A binder for the DUF721 domain-containing protein from a Rickettsiales bacterium faced a mixed chemical problem. The site combined greasy helical surfaces, rich in leucine, isoleucine and phenylalanine, with an open loop and scattered charges, so covering the hydrocarbon also meant accommodating polar groups that would otherwise face water.

The target sequence was: MVKRIKKTKSISSLVPLILKPLKKKKSNELFQIQLYWQKIFNDEVFNFSFPNRIFFHRNLRTLEIKVKEKKIIEISYNSEFILSEINRFFGDKYIQSIKFLKE

The starting minibinder, 79 residues long, was: SEALAILEQLPPELQSRVIRFLYFLEKNYGDQEATDEVIDDALDRFYRETGLAIKDPEMGRLEYRSIKRIIRAAERQAQ

Co-folded model of the target and the binder:
Amino acid sequence: MVKRIKKTKSISSLVPLILKPLKKKKSNELFQIQLYWQKIFNDEVFNFSFPNRIFFHRNLRTLEIKVKEKKIIEISYNSEFILSEINRFFGDKYIQSIKFLKE
Amino acid sequence: SEALAILEQLPPELQSRVIRFLYFLEKNYGDQEATDEVIDDALDRFYRETGLAIKDPEMGRLEYRSIKRIIRAAERQAQ
Repeated sequence: MVKRIKKTKSISSLVPLILKPLKKKKSNELFQIQLYWQKIFNDEVFNFSFPNRIFFHRNLRTLEIKVKEKKIIEISYNSEFILSEINRFFGDKYIQSIKFLKE
Repeated sequence: SEALAILEQLPPELQSRVIRFLYFLEKNYGDQEATDEVIDDALDRFYRETGLAIKDPEMGRLEYRSIKRIIRAAERQAQ
């Protein structure tokens, strides 16, 4: 006899049911970068940073990334890598510059 | 969907926090069942690793309840 107190589903089967419709419904570029952040980057960048907003700075479309204070120096050395991976993932140079803020 | 409706009705600051948690949950706990014990462990770890724990008790309780409601709505959808 195999008996469970209640039926539950694996997390990998449930979370996409929430996020896939949201991705389809929200199409702005910031939201897409936020939704795909973990897919674009490995654990360190994903775990200690979050893309917060897009704004123009000196006529460059700039992505503001909030980074945990203890990691800001380390992650900021990766700015060219971060920008390159975003551009590769979306196939577009929509983001032209990155600015880090500690949180 | 019911899960999406619950998420979209949250204050905007909570929406982005819940989305970030859901990605964390999937990435770190994807092969596990979505039991209350697993979700609670994931929340504790998420708050420790990100420093995002809410200090306001009412907003913290709203976030916690909403995460559970969203996940359980997705379970109902999957059946």

All structures and outcomes here were computed, and none was measured at the bench. In the starting model, binder helices 1, 2 and 4 lay against the target's hydrophobic side chains, while the loop after helix 2 made backbone hydrogen bonds with target K9, I11 and S12. Each mutant was built from the parent, meaning the best design up to that point, and compared with it. Swaps always refer to binder positions.

Following E26→N/A34→E, the target was predicted to be bound worse than by the parent. Binder E26 had rested on target V15 and P16, and the backbone of binder A34 had paired with target K9. The mutant could not be placed reliably, so no new contacts were available to explain the loss.

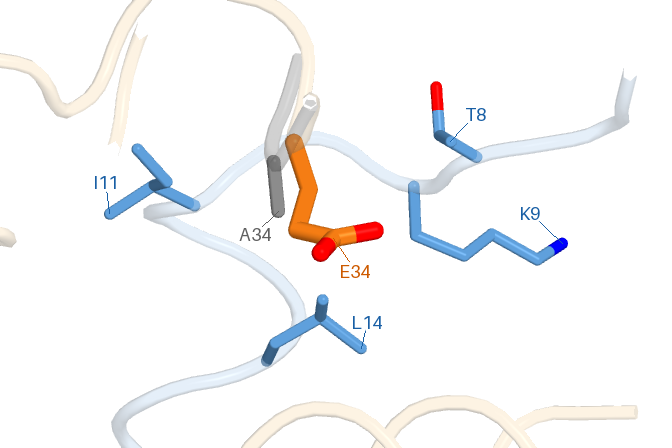
A34→E laid onto the parent's pose near target T8, K9, I11 and L14, with the old side chain gray, the new one orange and target residues blue. Only one of the repeated predictions is pictured each time, with dashes for its possible hydrogen bonds; the text follows the consensus of the predictions, so the two can differ.

The Y23→P/F24→W/A74→L mutant's predicted engagement with the target intensified. Proline kept target L19 but gave up the tyrosine's contacts with target L35 and F46. The larger ring of binder W24 reached target F46, and binder R20 gained a hydrogen bond to that residue's backbone. Binder L74 spanned target L14, L17 and I18, where alanine had met only I18. Broader hydrophobic coverage plausibly helped, though no swap was isolated. This mutant became the parent.

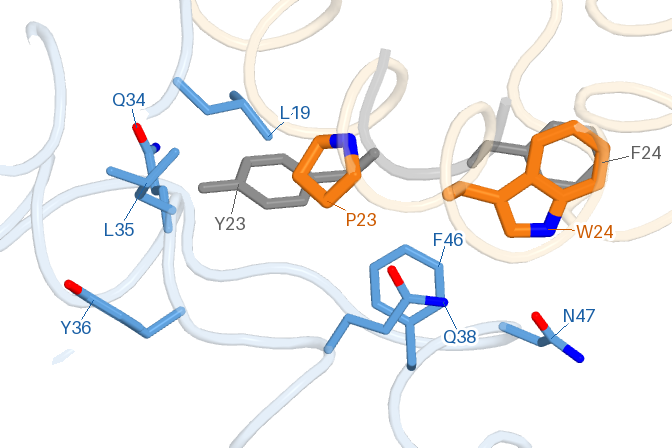
Y23→P/F24→W among target L19, L35, Q38 and F46.

With Y29→W/I71→L, computed affinity was neither clearly raised nor lowered. Binder L71 settled against target L14, which isoleucine had only grazed, while either aromatic ring at position 29 merely brushed target I11. The extra packing brought no evident benefit, and the parent was kept.

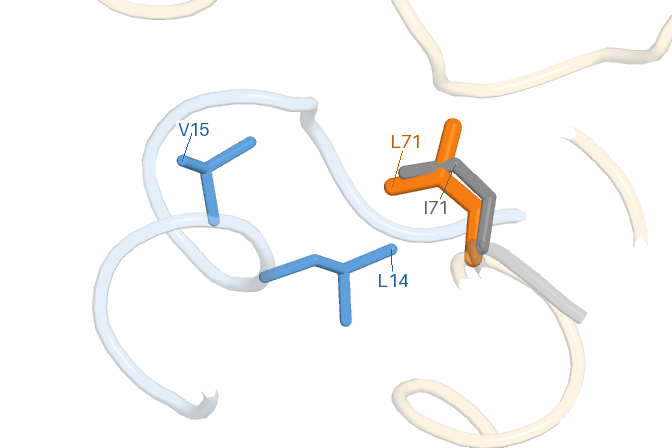
I71→L beside target L14 and V15.

The modeled complex suggested that A3→I/W24→Y loosened binding. Binder I3 gained a hold on target I18, but binder L7 lost its own, and binder I39 left target I11. Tyrosine only skimmed target Q38 and F46, suggesting that its smaller ring could not replace tryptophan's broad face. Neither swap was kept.

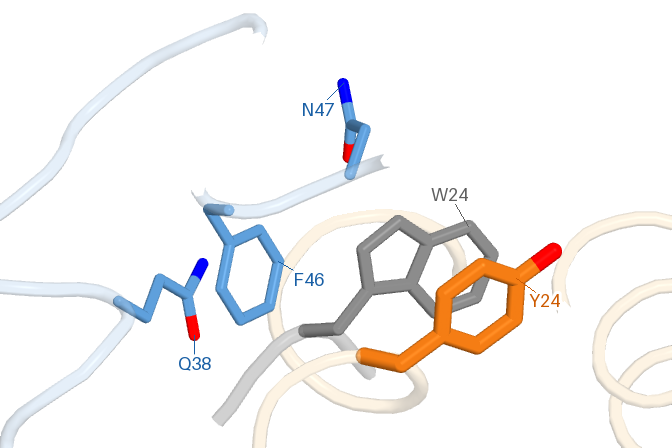
W24→Y near target Q38, F46 and N47.

After E33→Q/A34→N, the target was expected to be bound about as well as before. Binder Q33 hydrogen-bonded to target T8, and binder N34 added a bond to the backbone of target K9 and contact with target L14. Lost packing, of binder I19 on target F31 and binder E75 on target L14, may have offset these gains. The parent stayed.

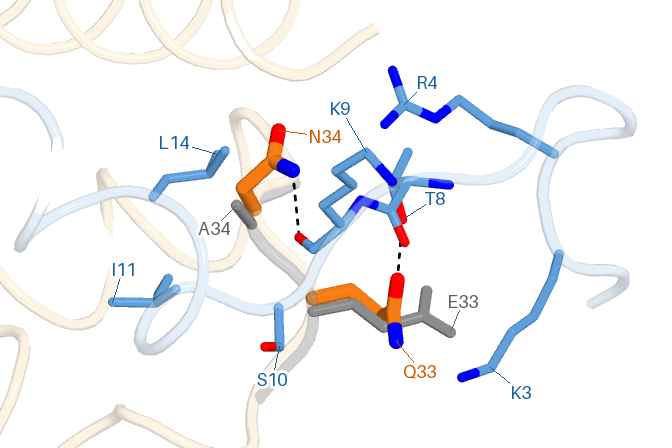
E33→Q/A34→N alongside target T8, K9, I11 and L14.

For K27→R/E33→P/A78→S, modeled engagement remained roughly steady. Arginine preserved the salt bridge to target D43 and also leaned on target Q38. Binder P33 met target T8 as glutamate had, and binder S78 stayed on target K9, adding a hydrogen bond from its own backbone. The swaps largely conserved existing interactions and were not adopted.

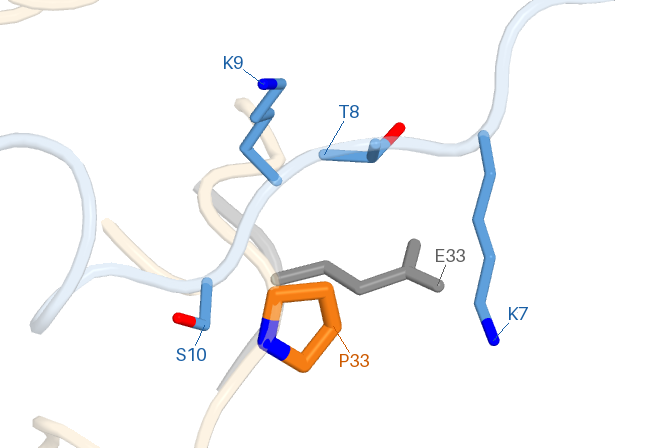
E33→P beside target K7, T8, K9 and S10.

Next came Y29→W/L74→W, which lowered predicted affinity. Position 29 still hardly reached target I11. Binder W74 kept target L17 and I18 but traded L14 for P21, and binder L7 and P23 lost packing, although other contacts formed. Since Y29→W had appeared in a neutral mutant, excess bulk at 74 was the likelier cause. The parent was retained.

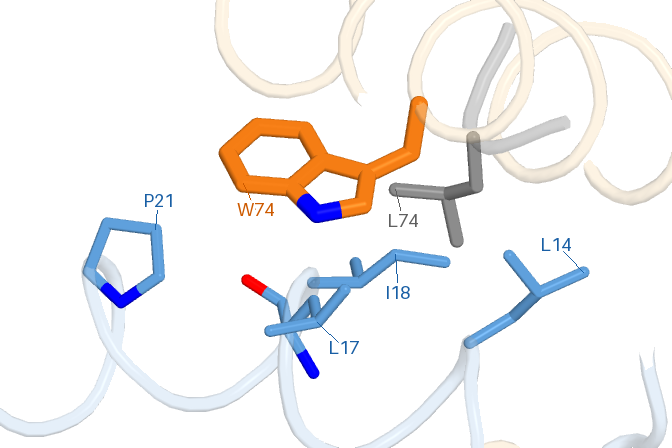
L74→W among target L14, L17, I18 and P21.

Modeling indicated that W24→F/E26→A/Q77→N weakened binding. Phenylalanine lost the tryptophan's hold on target F46, alanine reached target V15 but no longer P16, and asparagine gave up a faint touch on target L17. The binder loop also exchanged its backbone bond with target K9 for another with target I11. Any of these could have mattered, and the swaps were dropped.

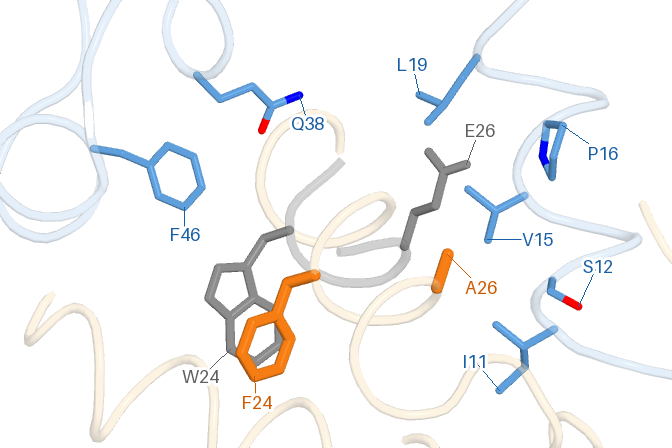
W24→F/E26→A with target V15, P16, Q38 and F46.

Following V18→A/E33→P/L52→E, the target was predicted to be bound better than by the parent. Binder E52 formed a salt bridge with target K68, despite lying near the like charge of target E103, which leucine had grazed. Binder P33 kept target T8, and position 18 had no stable contact before or after. The new charge pair was the most visible explanation, though unproven. All three swaps were carried forward.

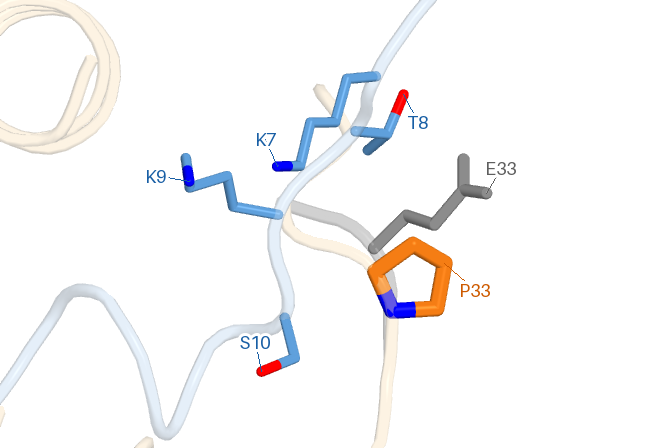
E33→P near target residues K7 through S10.

The R20→N/I70→F mutant's computed engagement fell sharply. Binder R20 had lain across target F46 and F50 while hydrogen-bonding to the backbone of target F46 and S49, a double role for which asparagine was probably too short. Binder I70 had only brushed target I18, though a ring there might have caused crowding. No dependable pose emerged to separate these possibilities, and the parent stood.

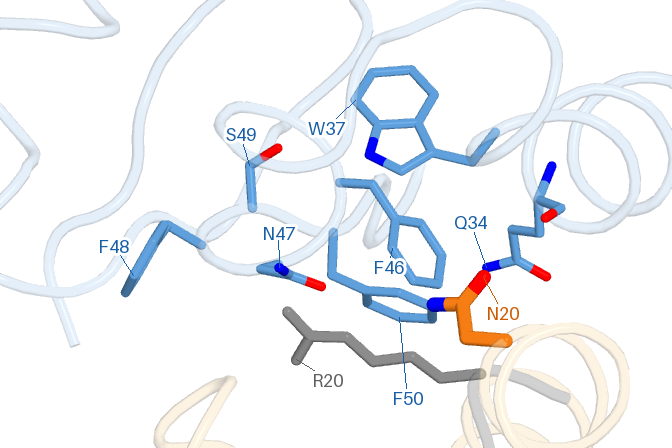
R20→N near target F46, S49 and F50.

With E8→A/K27→Q, predicted affinity was lowered. The neutral replacements removed the salt bridges from binder E8 to target K25 and from binder K27 to target D43, and glutamine scarcely touched target Q38. New packing of binder L4 on target I18 and P21 apparently did not compensate, so both charges stayed.

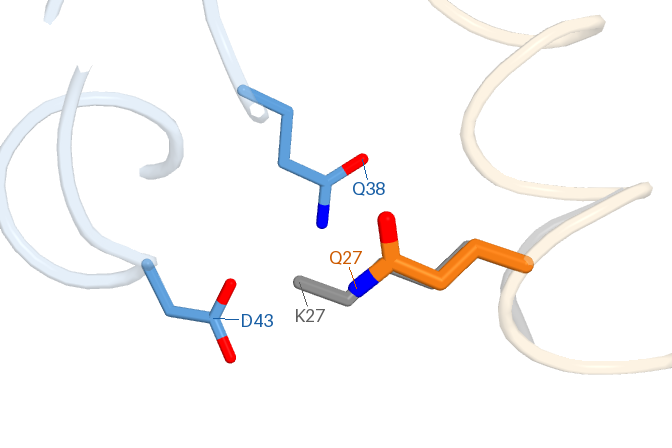
K27→Q beside target Q38 and D43.

The modeled complex suggested that E26→Q/Y29→D loosened binding. The contacts did not explain this: glutamine still lay on target V15 and P16, and position 29 still grazed target I11. Altered charge or helix stability might have been responsible. The mutant was set aside.

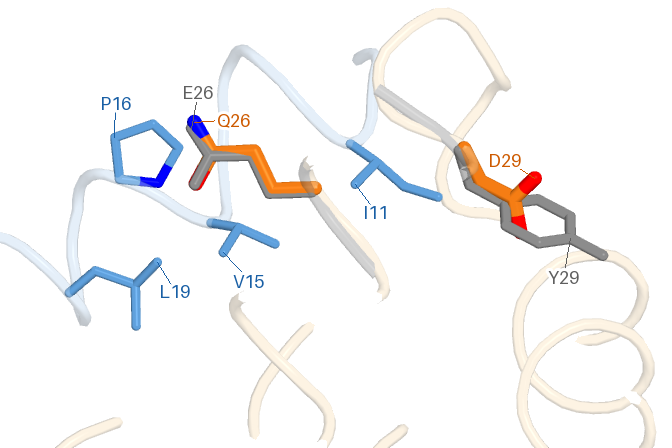
E26→Q/Y29→D with target I11, V15, P16 and L19.

After G30→S/P33→S/T50→H, the target was expected to be held less well. Binder S30 preserved glycine's bonds to target S12, but binder S33 only skimmed the target loop where proline had pressed on T8. Binder H50 engaged target N47 in place of a backbone bond to target K68. Glycine and proline both have unusual backbone preferences, so losing them may have unsettled the binder loop. Nothing was kept.

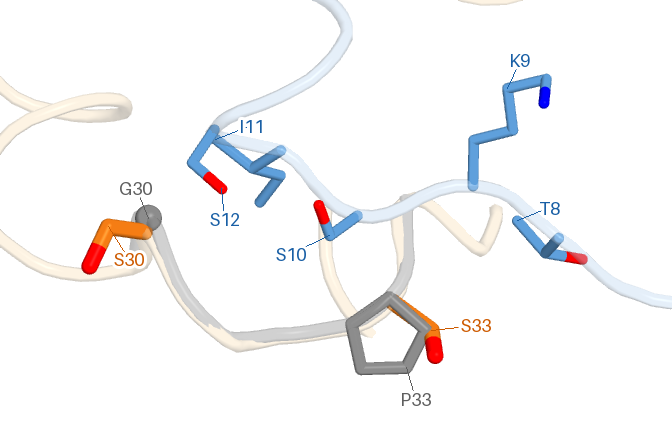
G30→S/P33→S along target residues T8 through S12.

The E26→S/R48→E/A78→S mutant's predicted engagement faded. Binder S26 retained target V15 but lost P16, binder S78 had only glancing contacts where alanine had sat on target K9, and binder Q77 left target L17. Position 48 made no lasting contact with either charge. Thinner packing was a reasonable explanation, and the parent remained.

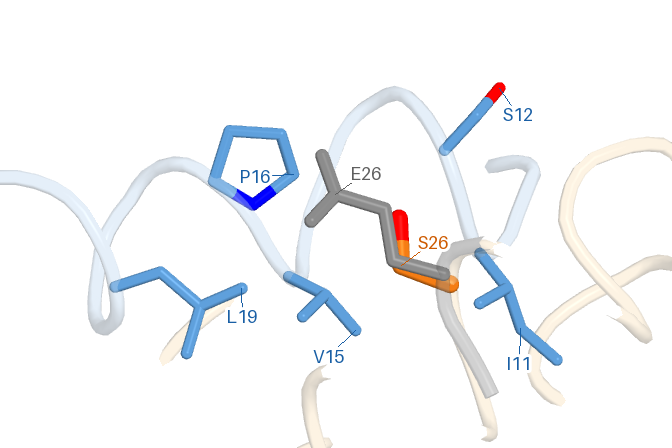
E26→S near target V15, P16 and L19.

Relative to the parent, L4→E/E26→S/L74→I lowered computed affinity. Binder E4 put a charge beside hydrophobic target L22 and lost leucine's close fit, while binder S26 again missed target P16. Binder I74 covered the same residues as leucine, although binder L7 slipped off target I18 and binder Q77 off target L17. The cost could not be assigned to one swap, and none was retained.

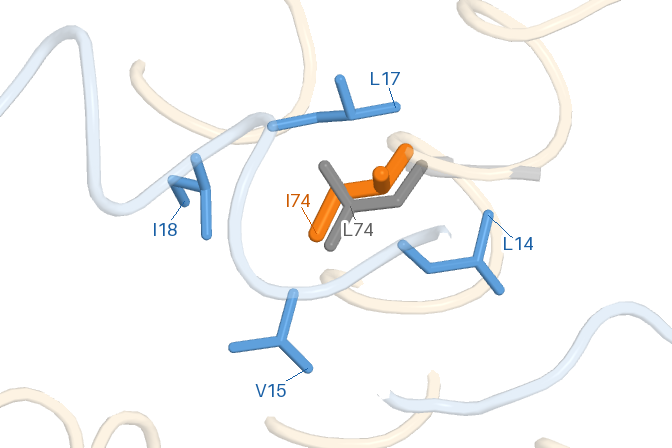
L74→I among target L14, V15, L17 and I18.

In the model, L4→F/L25→V/A34→Q weakened binding. Locally little seemed amiss: binder F4 added target F31 to L22, binder V25 kept target I11, and binder Q34 added packing on target K9 and I11. Elsewhere, however, binder L7, E8 and G51 lost their respective links to target I18, K25 and K68, suggesting a shifted fit. The parent was unchanged.

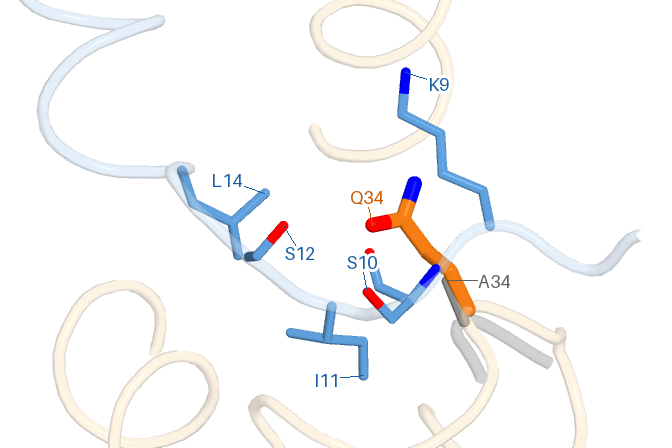
A34→Q beside target K9, I11 and L14.

Following S16→P/M59→A, the target was predicted to be bound better. The contacts offered no reason, since position 16 only brushed target Q34 and F50 before and after, and position 59 had no steady partner. An effect on the binder's own shape, such as proline restricting the backbone early in helix 2, was possible. Both swaps were carried forward.

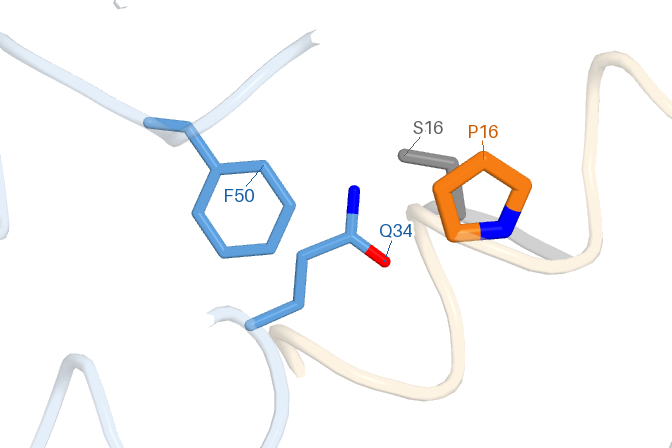
S16→P near target Q34 and F50.

The E8→D/P33→K/E49→A mutant's modeled engagement weakened. Aspartate kept the charge but lost the salt bridge to target K25, probably for lack of reach. Binder K33 still met target T8, though binder T35 no longer did, and position 49 remained marginal near target N47. These swaps were discarded.

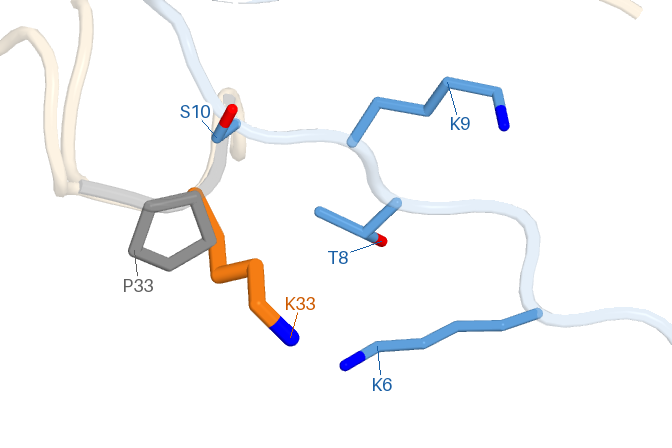
P33→K beside target K6, T8, K9 and S10.

The best design overall carried S16→P/V18→A/Y23→P/F24→W/E33→P/L52→E/M59→A/A74→L. It was predicted to bind far better than the starting design, through a confidently modeled interface.

Its sequence was: SEALAILEQLPPELQPRAIRFLPWLEKNYGDQPATDEVIDDALDRFYRETGEAIKDPEAGRLEYRSIKRIIRALERQAQ

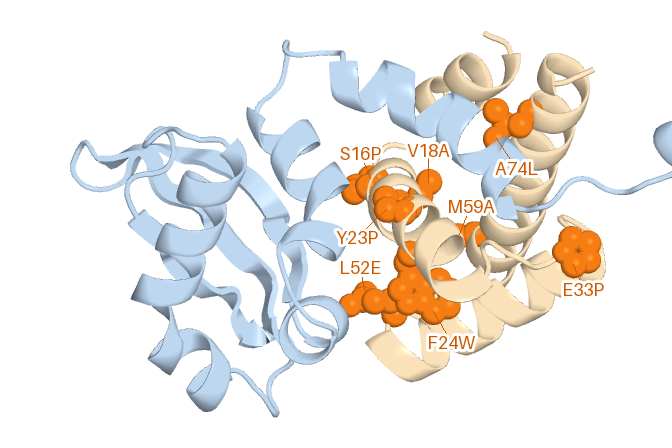
The whole final complex, with the target pale blue, the binder pale orange and side chains that differ from the start as orange spheres.

The predictions favored a hydrophobic center with carefully sized side chains: tryptophan at binder position 24 against target F46, and leucine at 74 across target L14, L17 and I18. Binder L4, L7, I19, P23 and L25 extended that surface. Around it, they favored long charged side chains, with binder R20 reaching the backbone of target F46 and S49, and binder E8, K27 and E52 pairing with target K25, D43 and K68, respectively. The preferred binder loop held G30 and P33 and bonded backbone to backbone with target K9, I11 and S12. Binder P16 and A59 helped as a pair without any evident new contact.

The changes to avoid, on these predictions, were smaller rings at binder position 24, tryptophan at 74, shorter or uncharged residues at 8, 20 and 27, and replacement of L4. Every mutant that replaced binder E26 also fared worse, even when its contacts survived. Because swaps always came in groups, each of these single-position preferences remained an inference.